The target is a lysozyme inhibitor LprI-like N-terminal domain-containing protein from Gammaproteobacteria.

Target sequence: MQANAKNKPMYKTITLCGMQKTMVKKSQCLDIVVENIDRELQTWVNNQTFALEELAIKTGRGSALSLFKRSQSAFIKYREDNCRWQYLAVSAGHTATIVYKKCYIMLAKNRIKELSHIEKE

Starting minibinder sequence: SSAIERSPEFKRQLRELRELGEEIRRLQGKITKEEAEAAIDEAVEFMPEAFRKSPAIQRLIAELKARL

Modelled complex:
């Protein structure tokens, strides 16, 4: 696959990656999606962290920030465990890496949805 | 709602949806209409609801689907 190395993934979705003709090409396509989703998730995590840091300064209480940080750590651990057991369940097959990456992307997208709906009053 | 459209996150989602449309155009003749629609639906499904309700996003979704 020849992606435009400077700036853009070739495919934005799991659906389009599934149309690649070889497992190698499917996996490379999903790597692009993973890179993009990691950046997007980190952006939303940073946004929420900054908002809670500001709240902690205003109120003199850091408990919401502390629990958010723990919730994000728990999400990362959950995603790894949840995607790895699915990988291992099919590890004798040639699709195992694809299964892991699809799981990873789907869970990250769901977390982004959660973080994007948080009230900011 | 106009504050949402000025956010970096919204602008990125709008840009990425446009980029998806360009990729679908590049794949014309190589994917089916159903596959292209499924890709658009996947991108929209994970978009934050507030962004999806935006007139700009709704117009782009309609445009992309109309060209299928």
């Amino acid at each position: 696959m020849q992606a435009n190395a400077k700036n853009k993934p070739m495919y934005k979705t799991i659906t389009l990656c599934g149309m690649q003709k070889t497992m190698v090409k499917k996996s490379q396509c999903l790597d692009i999606v993973v890179e993009n989703i990691d950046r997007e998730l980190q952006t939303w995590v940073n946004n929420q962290t900054f908002a809670l840091e500001e709240l902690a300064i205003k109120t003199g209480r850091g408990s919401a920030l502390s629990l958010f940080k723990r919730s994000q750590s728990a999400f990362i651990k959950y995603r790894e465990d949840n995607c790895r057991w699915q990988y291992l369940a099919v590890s004798a097959g040639h699709t195992a890496t694809i299964v892991y990456k699809k799981c990873y992307i789907m869970l990250a997208k769901n977390r982004i949805k959660e973080l994007s709906h948080i009230e900011k009053e | 709602s106009s504050a949402i459209e000025r956010s970096p996150e919204f602008k990125r989602q709008l840009r990425e949806l446009r980029e998806l449309g360009e990729e679908i155009r590049r794949l014309q003749g190589k994917i089916t209409k159903e596959e292209a629609e499924a890709a658009i639906d996947e991108a929209v499904e994970f978009m934050p609801e507030a962004f999806r309700k935006s007139p700009a996003i709704q117009r782009l979704i309609a445009e992309l689907k109309a060209r299928l």

All structures and binding outcomes here were computed, and none has been checked by experiment.

## Trial 1: E23W + F46Q

In the starting design, the first reference, binder E23 rested against target M10, while binder F46 lay against target M106, K109 and K113. Incorporating E23W + F46Q was predicted to reduce affinity. The variant could not be placed reliably on the target. Added bulk at 23 or the loss of an aromatic ring at 46 could have been responsible.

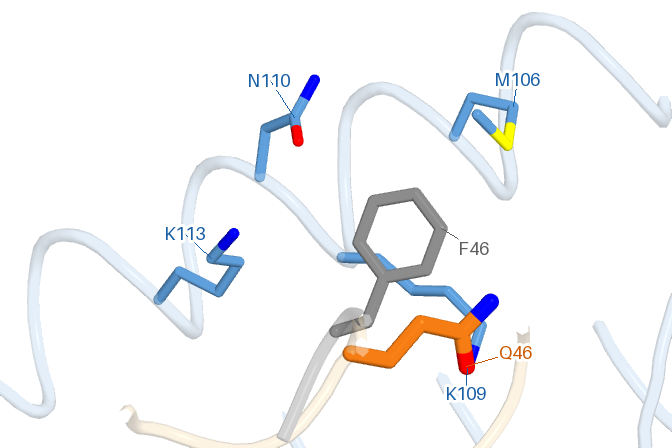
F46Q overlaid on the earlier pose near target M106, K109 and K113, with the old side chain gray, the new one orange and target residues blue. These views use one predicted model apiece and draw its polar contacts as dashes; the text follows the consensus of the predictions, so the two can differ.

## Trial 2: F46K

This edit changed only binder F46, the ring beside target M106, K109 and K113. The predicted outcome of F46K was a less stable complex, again with no dependable binding mode. Lysine probably suited the site poorly because it replaced a flat, nonpolar surface with a flexible chain and brought positive charge toward the target's lysines.

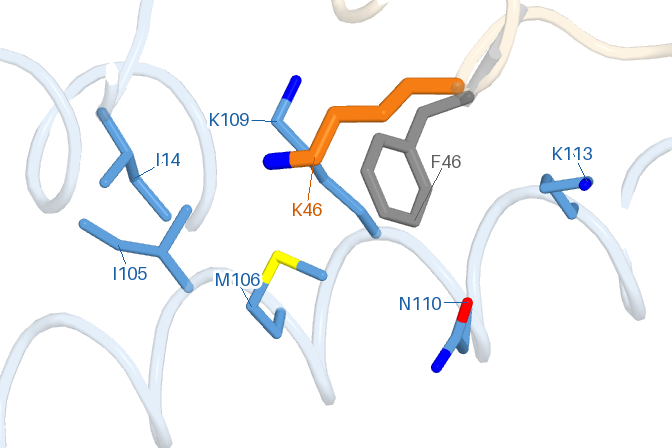
F46K overlaid on the earlier pose, with target I105, M106, K109 and K113.

## Trial 3: E16H

Binder E16, in helix 2, sat close to target E40, which carries the same negative charge. The E16H variant was predicted to bind more tightly and became the reference. H16 lay against target Y11, and the like-charge pairing was gone. Relief of repulsion and a new contact with an aromatic ring probably both helped.

Elsewhere, binder E19 gained a hydrogen bond to the backbone of target Y11, and binder F46 reached target I37. Binder E35 lost touch with target M19, and binder R26 approached the similarly charged target K12.

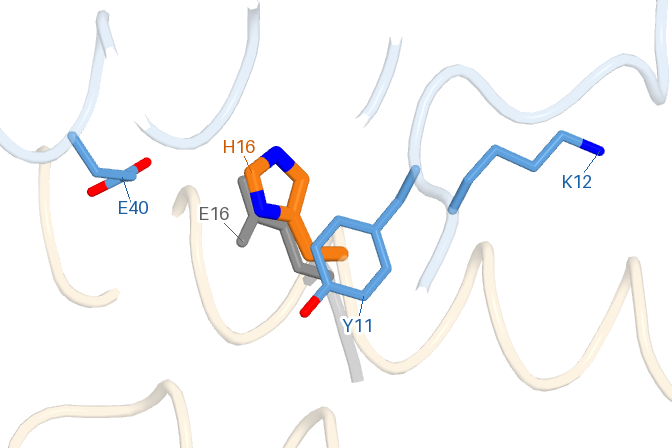
E16H with target Y11, K12 and E40.

## Trial 4: E42Q + E45Y

Both positions lie in binder helix 3. E42 nestled against target T13 and I14, hydrogen bonding to the backbone of I14 and T15 and to the T15 side chain. Binder E45 formed salt bridges with target K109 and K113.

Incorporating E42Q + E45Y was predicted to reduce affinity sharply, and no trustworthy pose emerged. A carboxylate is well suited both to accepting backbone hydrogen bonds and to pairing with lysine. Either lost charge might therefore have mattered, but the trial did not separate them.

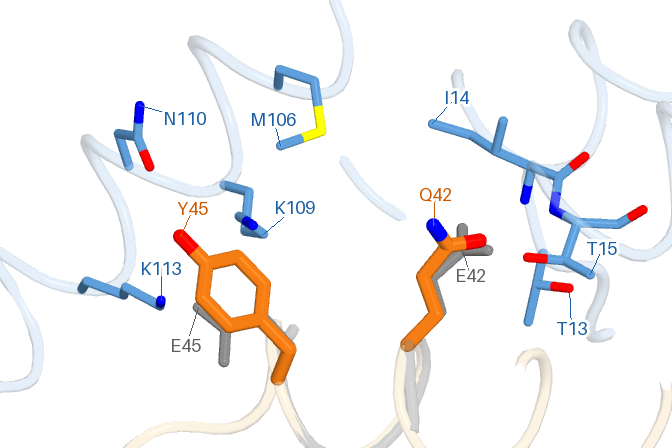
E42Q + E45Y overlaid on the earlier pose, with target T13, I14, T15, K109 and K113.

## Trial 5: E23H + F46Y

In the reference, binder E23 made a salt bridge with target K12 and touched target L16. Binder F46 sat among target I37, I105, M106 and K109. Together, E23H + F46Y were predicted to destabilize the complex.

H23 contacted target M10, K12 and L16 and hydrogen bonded to the Y11 backbone, but the salt bridge was gone. Y46 kept only target K109. Binder E22 and R26 picked up target M10, while binder L20 and A43 lost target Y11. The new contacts apparently did not repay the lost charge pairing and nonpolar packing.

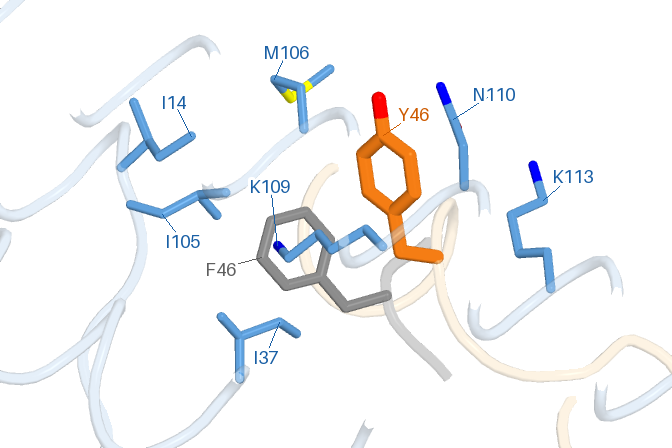
F46Y with target I37, I105, M106 and K109.

## Trial 6: E23K

This edit reversed the charge of binder E23, the salt-bridge partner of target K12 and a neighbor of target L16. The E23K variant was predicted to bind far less tightly than the reference and had no reliable pose. As a lone edit, it showed that position 23 was sensitive in its own right. Attraction to target K12 had probably turned into repulsion.

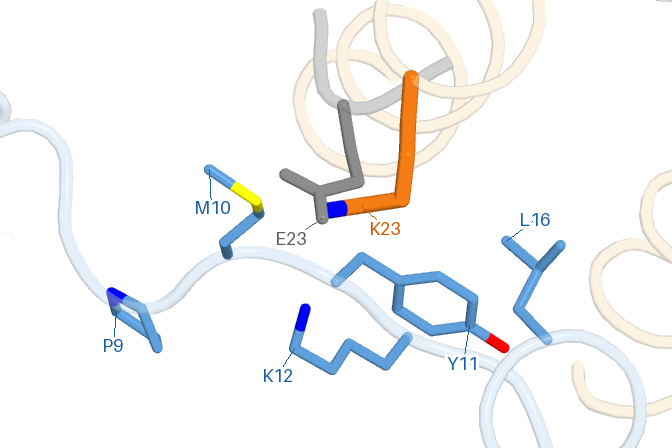
E23K with target M10, Y11, K12 and L16.

## Trial 7: A39R + E49R

Binder A39, in helix 3, fitted against target T15 and L16, whereas binder E49, in helix 4, only grazed target H117. Incorporating A39R + E49R was predicted to lower affinity greatly, leaving the binder's placement uncertain. Arginine may have been too large for the space alanine occupied. The pair also made the binder considerably more positive, so crowding at 39 was only one possible cause.

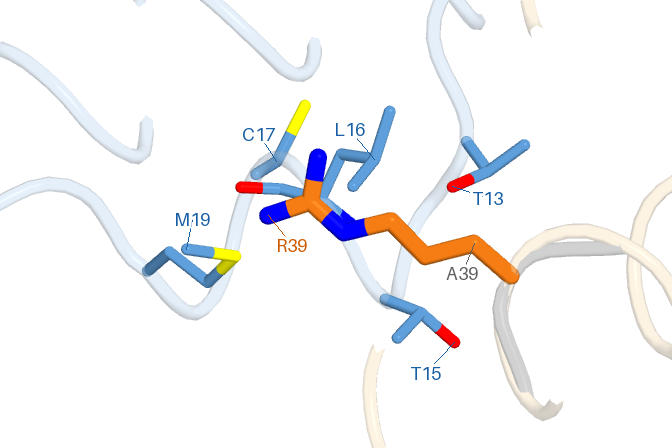
A39R overlaid on the earlier pose, with target T13, T15, L16 and M19.

## Trial 8: E23D + P48R

Binder E23 paired with target K12, and binder P48, in the loop after helix 3, leaned on target W44 and S116. The predicted outcome of E23D + P48R was strong destabilization, with no convincing arrangement of the two chains. Aspartate kept the charge but may have been too short to reach the lysine. Alternatively, replacing proline may have loosened the loop and spoiled its fit against the tryptophan.

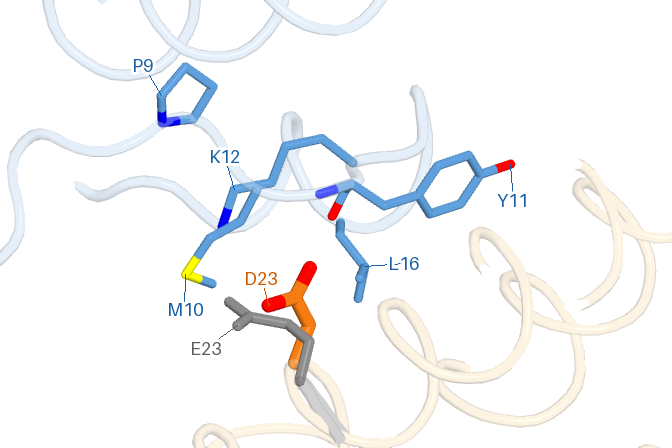
E23D with target M10, Y11, K12 and L16.

## Trial 9: E19R

Binder E19, in helix 2, hydrogen bonded to the backbone of target Y11. The E19R variant was predicted to bind about as tightly as the reference, and the edit was not kept. R19 lay along target K8 and Y11, placing its positive charge near that of K8.

Among other shifts, binder E42 gained a salt bridge to target K109, while binder A43 lost target Y11. Gains and losses may have cancelled, and the original hydrogen bond seemed dispensable.

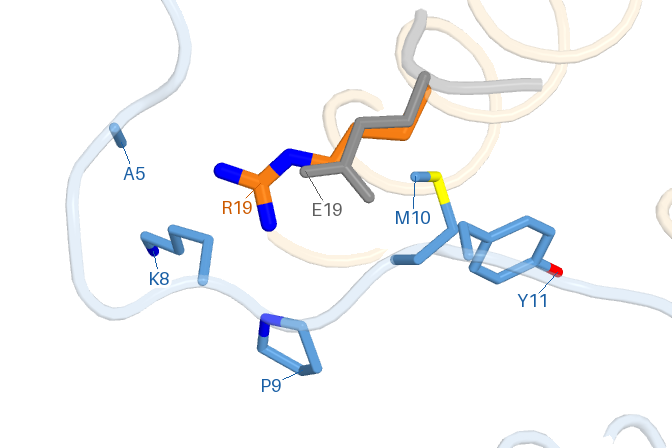
E19R with target K8, M10 and Y11.

## Trial 10: Q13N

Binder Q13, in helix 2, donated a hydrogen bond to target E40. Incorporating Q13N was predicted to boost affinity, and this variant became the reference. N13 kept the same bond with a side chain shorter by one methylene, perhaps giving up less flexibility on binding. The other changes did not explain the gain: binder R52 drew near the like charge of target K113, and binder E45 lost its packing against target K109.

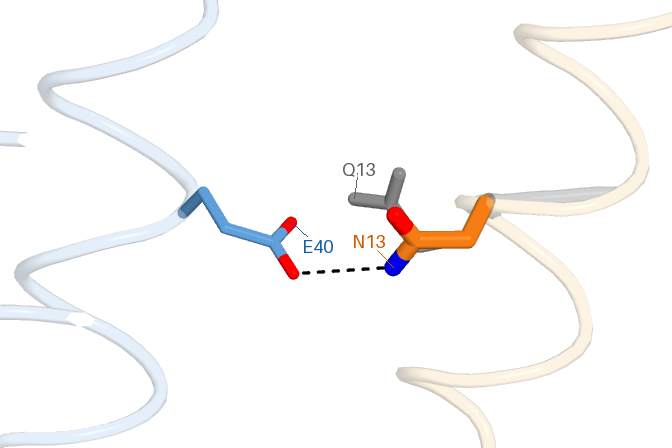
Q13N with target E40.

## Trial 11: F46Y

This edit added a hydroxyl to binder F46, whose ring touched target I37, I105, M106 and K109. On its own, F46Y was predicted to destabilize the complex. Y46 retained the other partners but lost target M106, and binder E9 slipped away from target W44. Together with the lysine result, this suggested that the site preferred a wholly nonpolar side chain, even over a ring of similar shape.

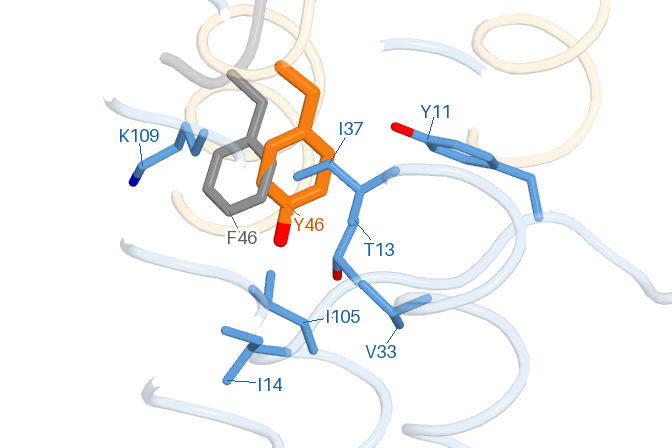
F46Y with target I14, V33, I37, I105 and K109.

## Trial 12: I4K

Binder I4, in helix 1, had no lasting contact with the target. The I4K variant was predicted to bind about as well as the reference, which stayed in place. K4 found no steady partner either, so the position was probably too peripheral for this swap to matter.

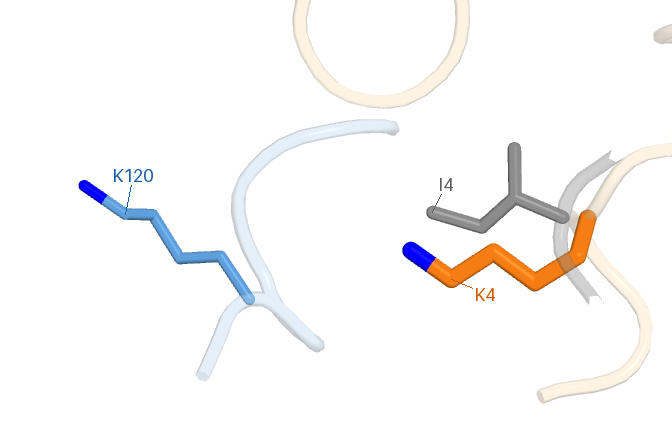
I4K with target K120.

## Trial 13: K53E

Binder K53, in helix 4, made no persistent contact with the target. Incorporating K53E was predicted to raise affinity, and the edit entered the reference. E53 also lacked a regular partner, so direct contacts did not explain the result. A more negative binder may have been better suited, at long range, to target lysines such as K113 and K120.

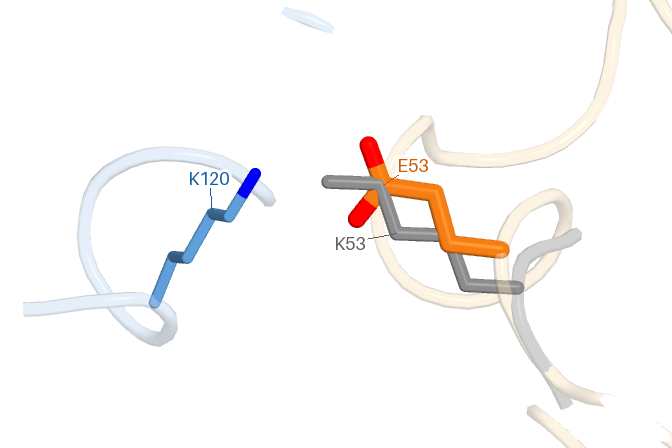
K53E with target K120.

## Trial 14: E23R + K30M

Binder E23 still paired with target K12 and touched target L16, while binder K30, in a loop, just brushed target M19. The predicted outcome of E23R + K30M was a much less stable complex, without a credible pose. The resemblance to E23K made positive charge facing target K12 the likelier cause, although K30M was never tested alone.

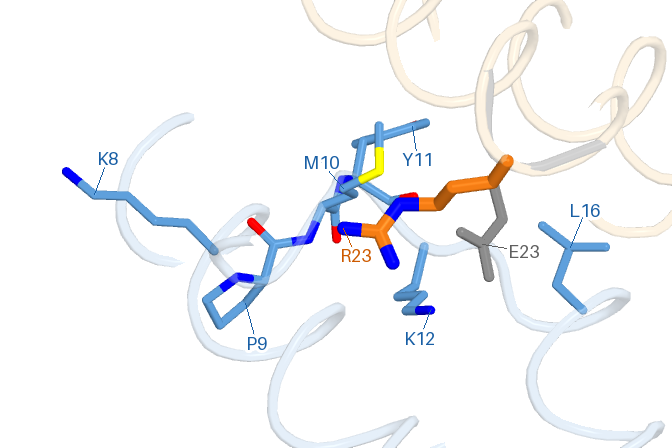
E23R overlaid on the earlier pose, with target K8, M10, K12 and L16.

## Trial 15: E19Q + A56E

Binder E19 touched target M10 and hydrogen bonded to the backbone of target Y11. Binder A56, in helix 5, had no steady partner. The E19Q + A56E variant was predicted to bind more tightly and became the reference.

Q19 rested against target Y11 without the hydrogen bond, binder E22 lost target M10, and E56 made no lasting contact. These changes offered no clear explanation, and neither edit could be credited alone. As with E19R, however, the design tolerated losing that backbone bond.

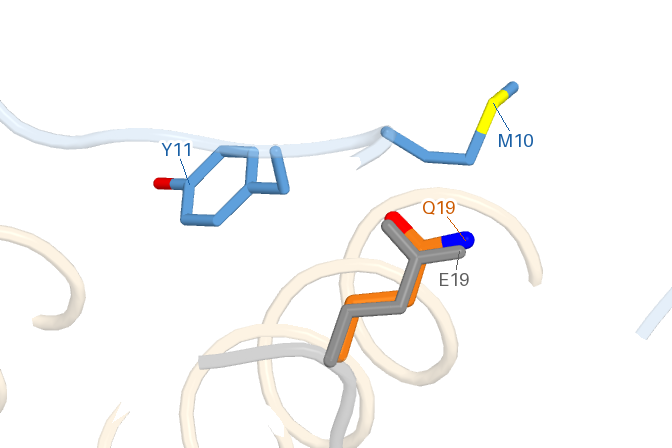
E19Q with target M10 and Y11.

## Trial 16: E9P + E45D

Binder E9, in helix 2, lay against target T43 and W44 and hydrogen bonded to target N47. Binder E45 formed salt bridges with target K109 and K113, plus a hydrogen bond from its backbone to K113. Incorporating E9P + E45D was predicted to boost affinity, and both edits were kept.

Binder P9 stayed against target T43 and W44, and D45 retained both salt bridges, but the hydrogen bonds were lost. Proline may have stiffened the early part of its helix while offering tryptophan a nonpolar surface, or the shorter acid may have held the lysines with less slack. Their contributions remained unresolved.

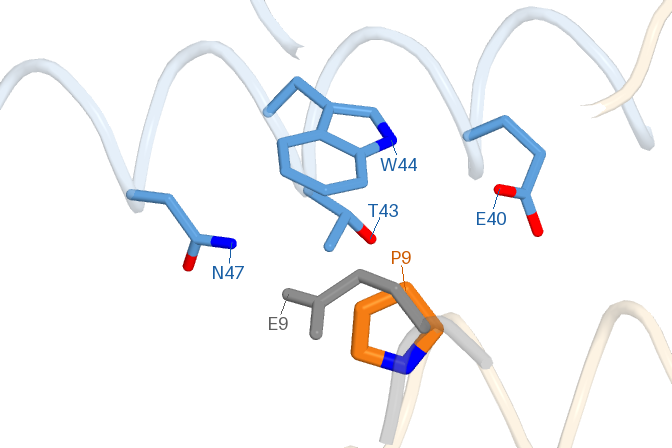
E9P with target E40, T43, W44 and N47.

## What this target wants from a binder

The best design combined E9P, Q13N, E16H, E19Q, E45D, K53E and A56E. It was predicted to bind far better than the starting design, with a confidently modelled interface.

Final sequence: SSAIERSPPFKRNLRHLRQLGEEIRRLQGKITKEEAEAAIDEAVDFMPEAFRESPEIQRLIAELKARL

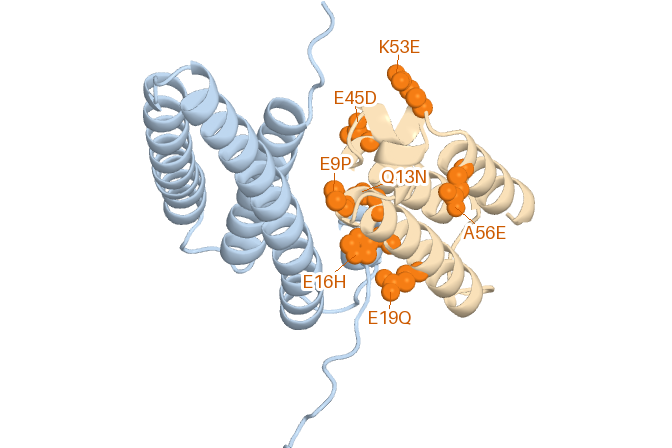
The final complex, with the target pale blue, the binder pale orange and side chains that differ from the start as orange spheres.

In binder helix 2, the predictions favor glutamate at 23 to meet target K12, a short amide at 13 to hydrogen bond with target E40, and histidine rather than glutamate at 16, beside target Y11. Position 19 appears more permissive.

In binder helix 3, they favor phenylalanine at 46 against target I37, I105, M106 and K109. They also support keeping an acid at 45 for target K109 and K113, glutamate at 42 for the backbone of target I14 and T15, and a small residue at 39 against target T15 and L16, though those positions were changed only in paired edits.

Further packing in the final model comes from binder P9, P48 and F51 around target W44, binder L20 against target Y11, T13 and L16, and binder I31 against target M19. Outside the contact surface, glutamate is favored over lysine at binder position 53.

The predictions argue most clearly against positive charge at binder position 23 and polar or charged replacements at 46. More tentatively, they discourage bulk at 39, replacing proline at 48, and removing the acids at 42 and 45 together.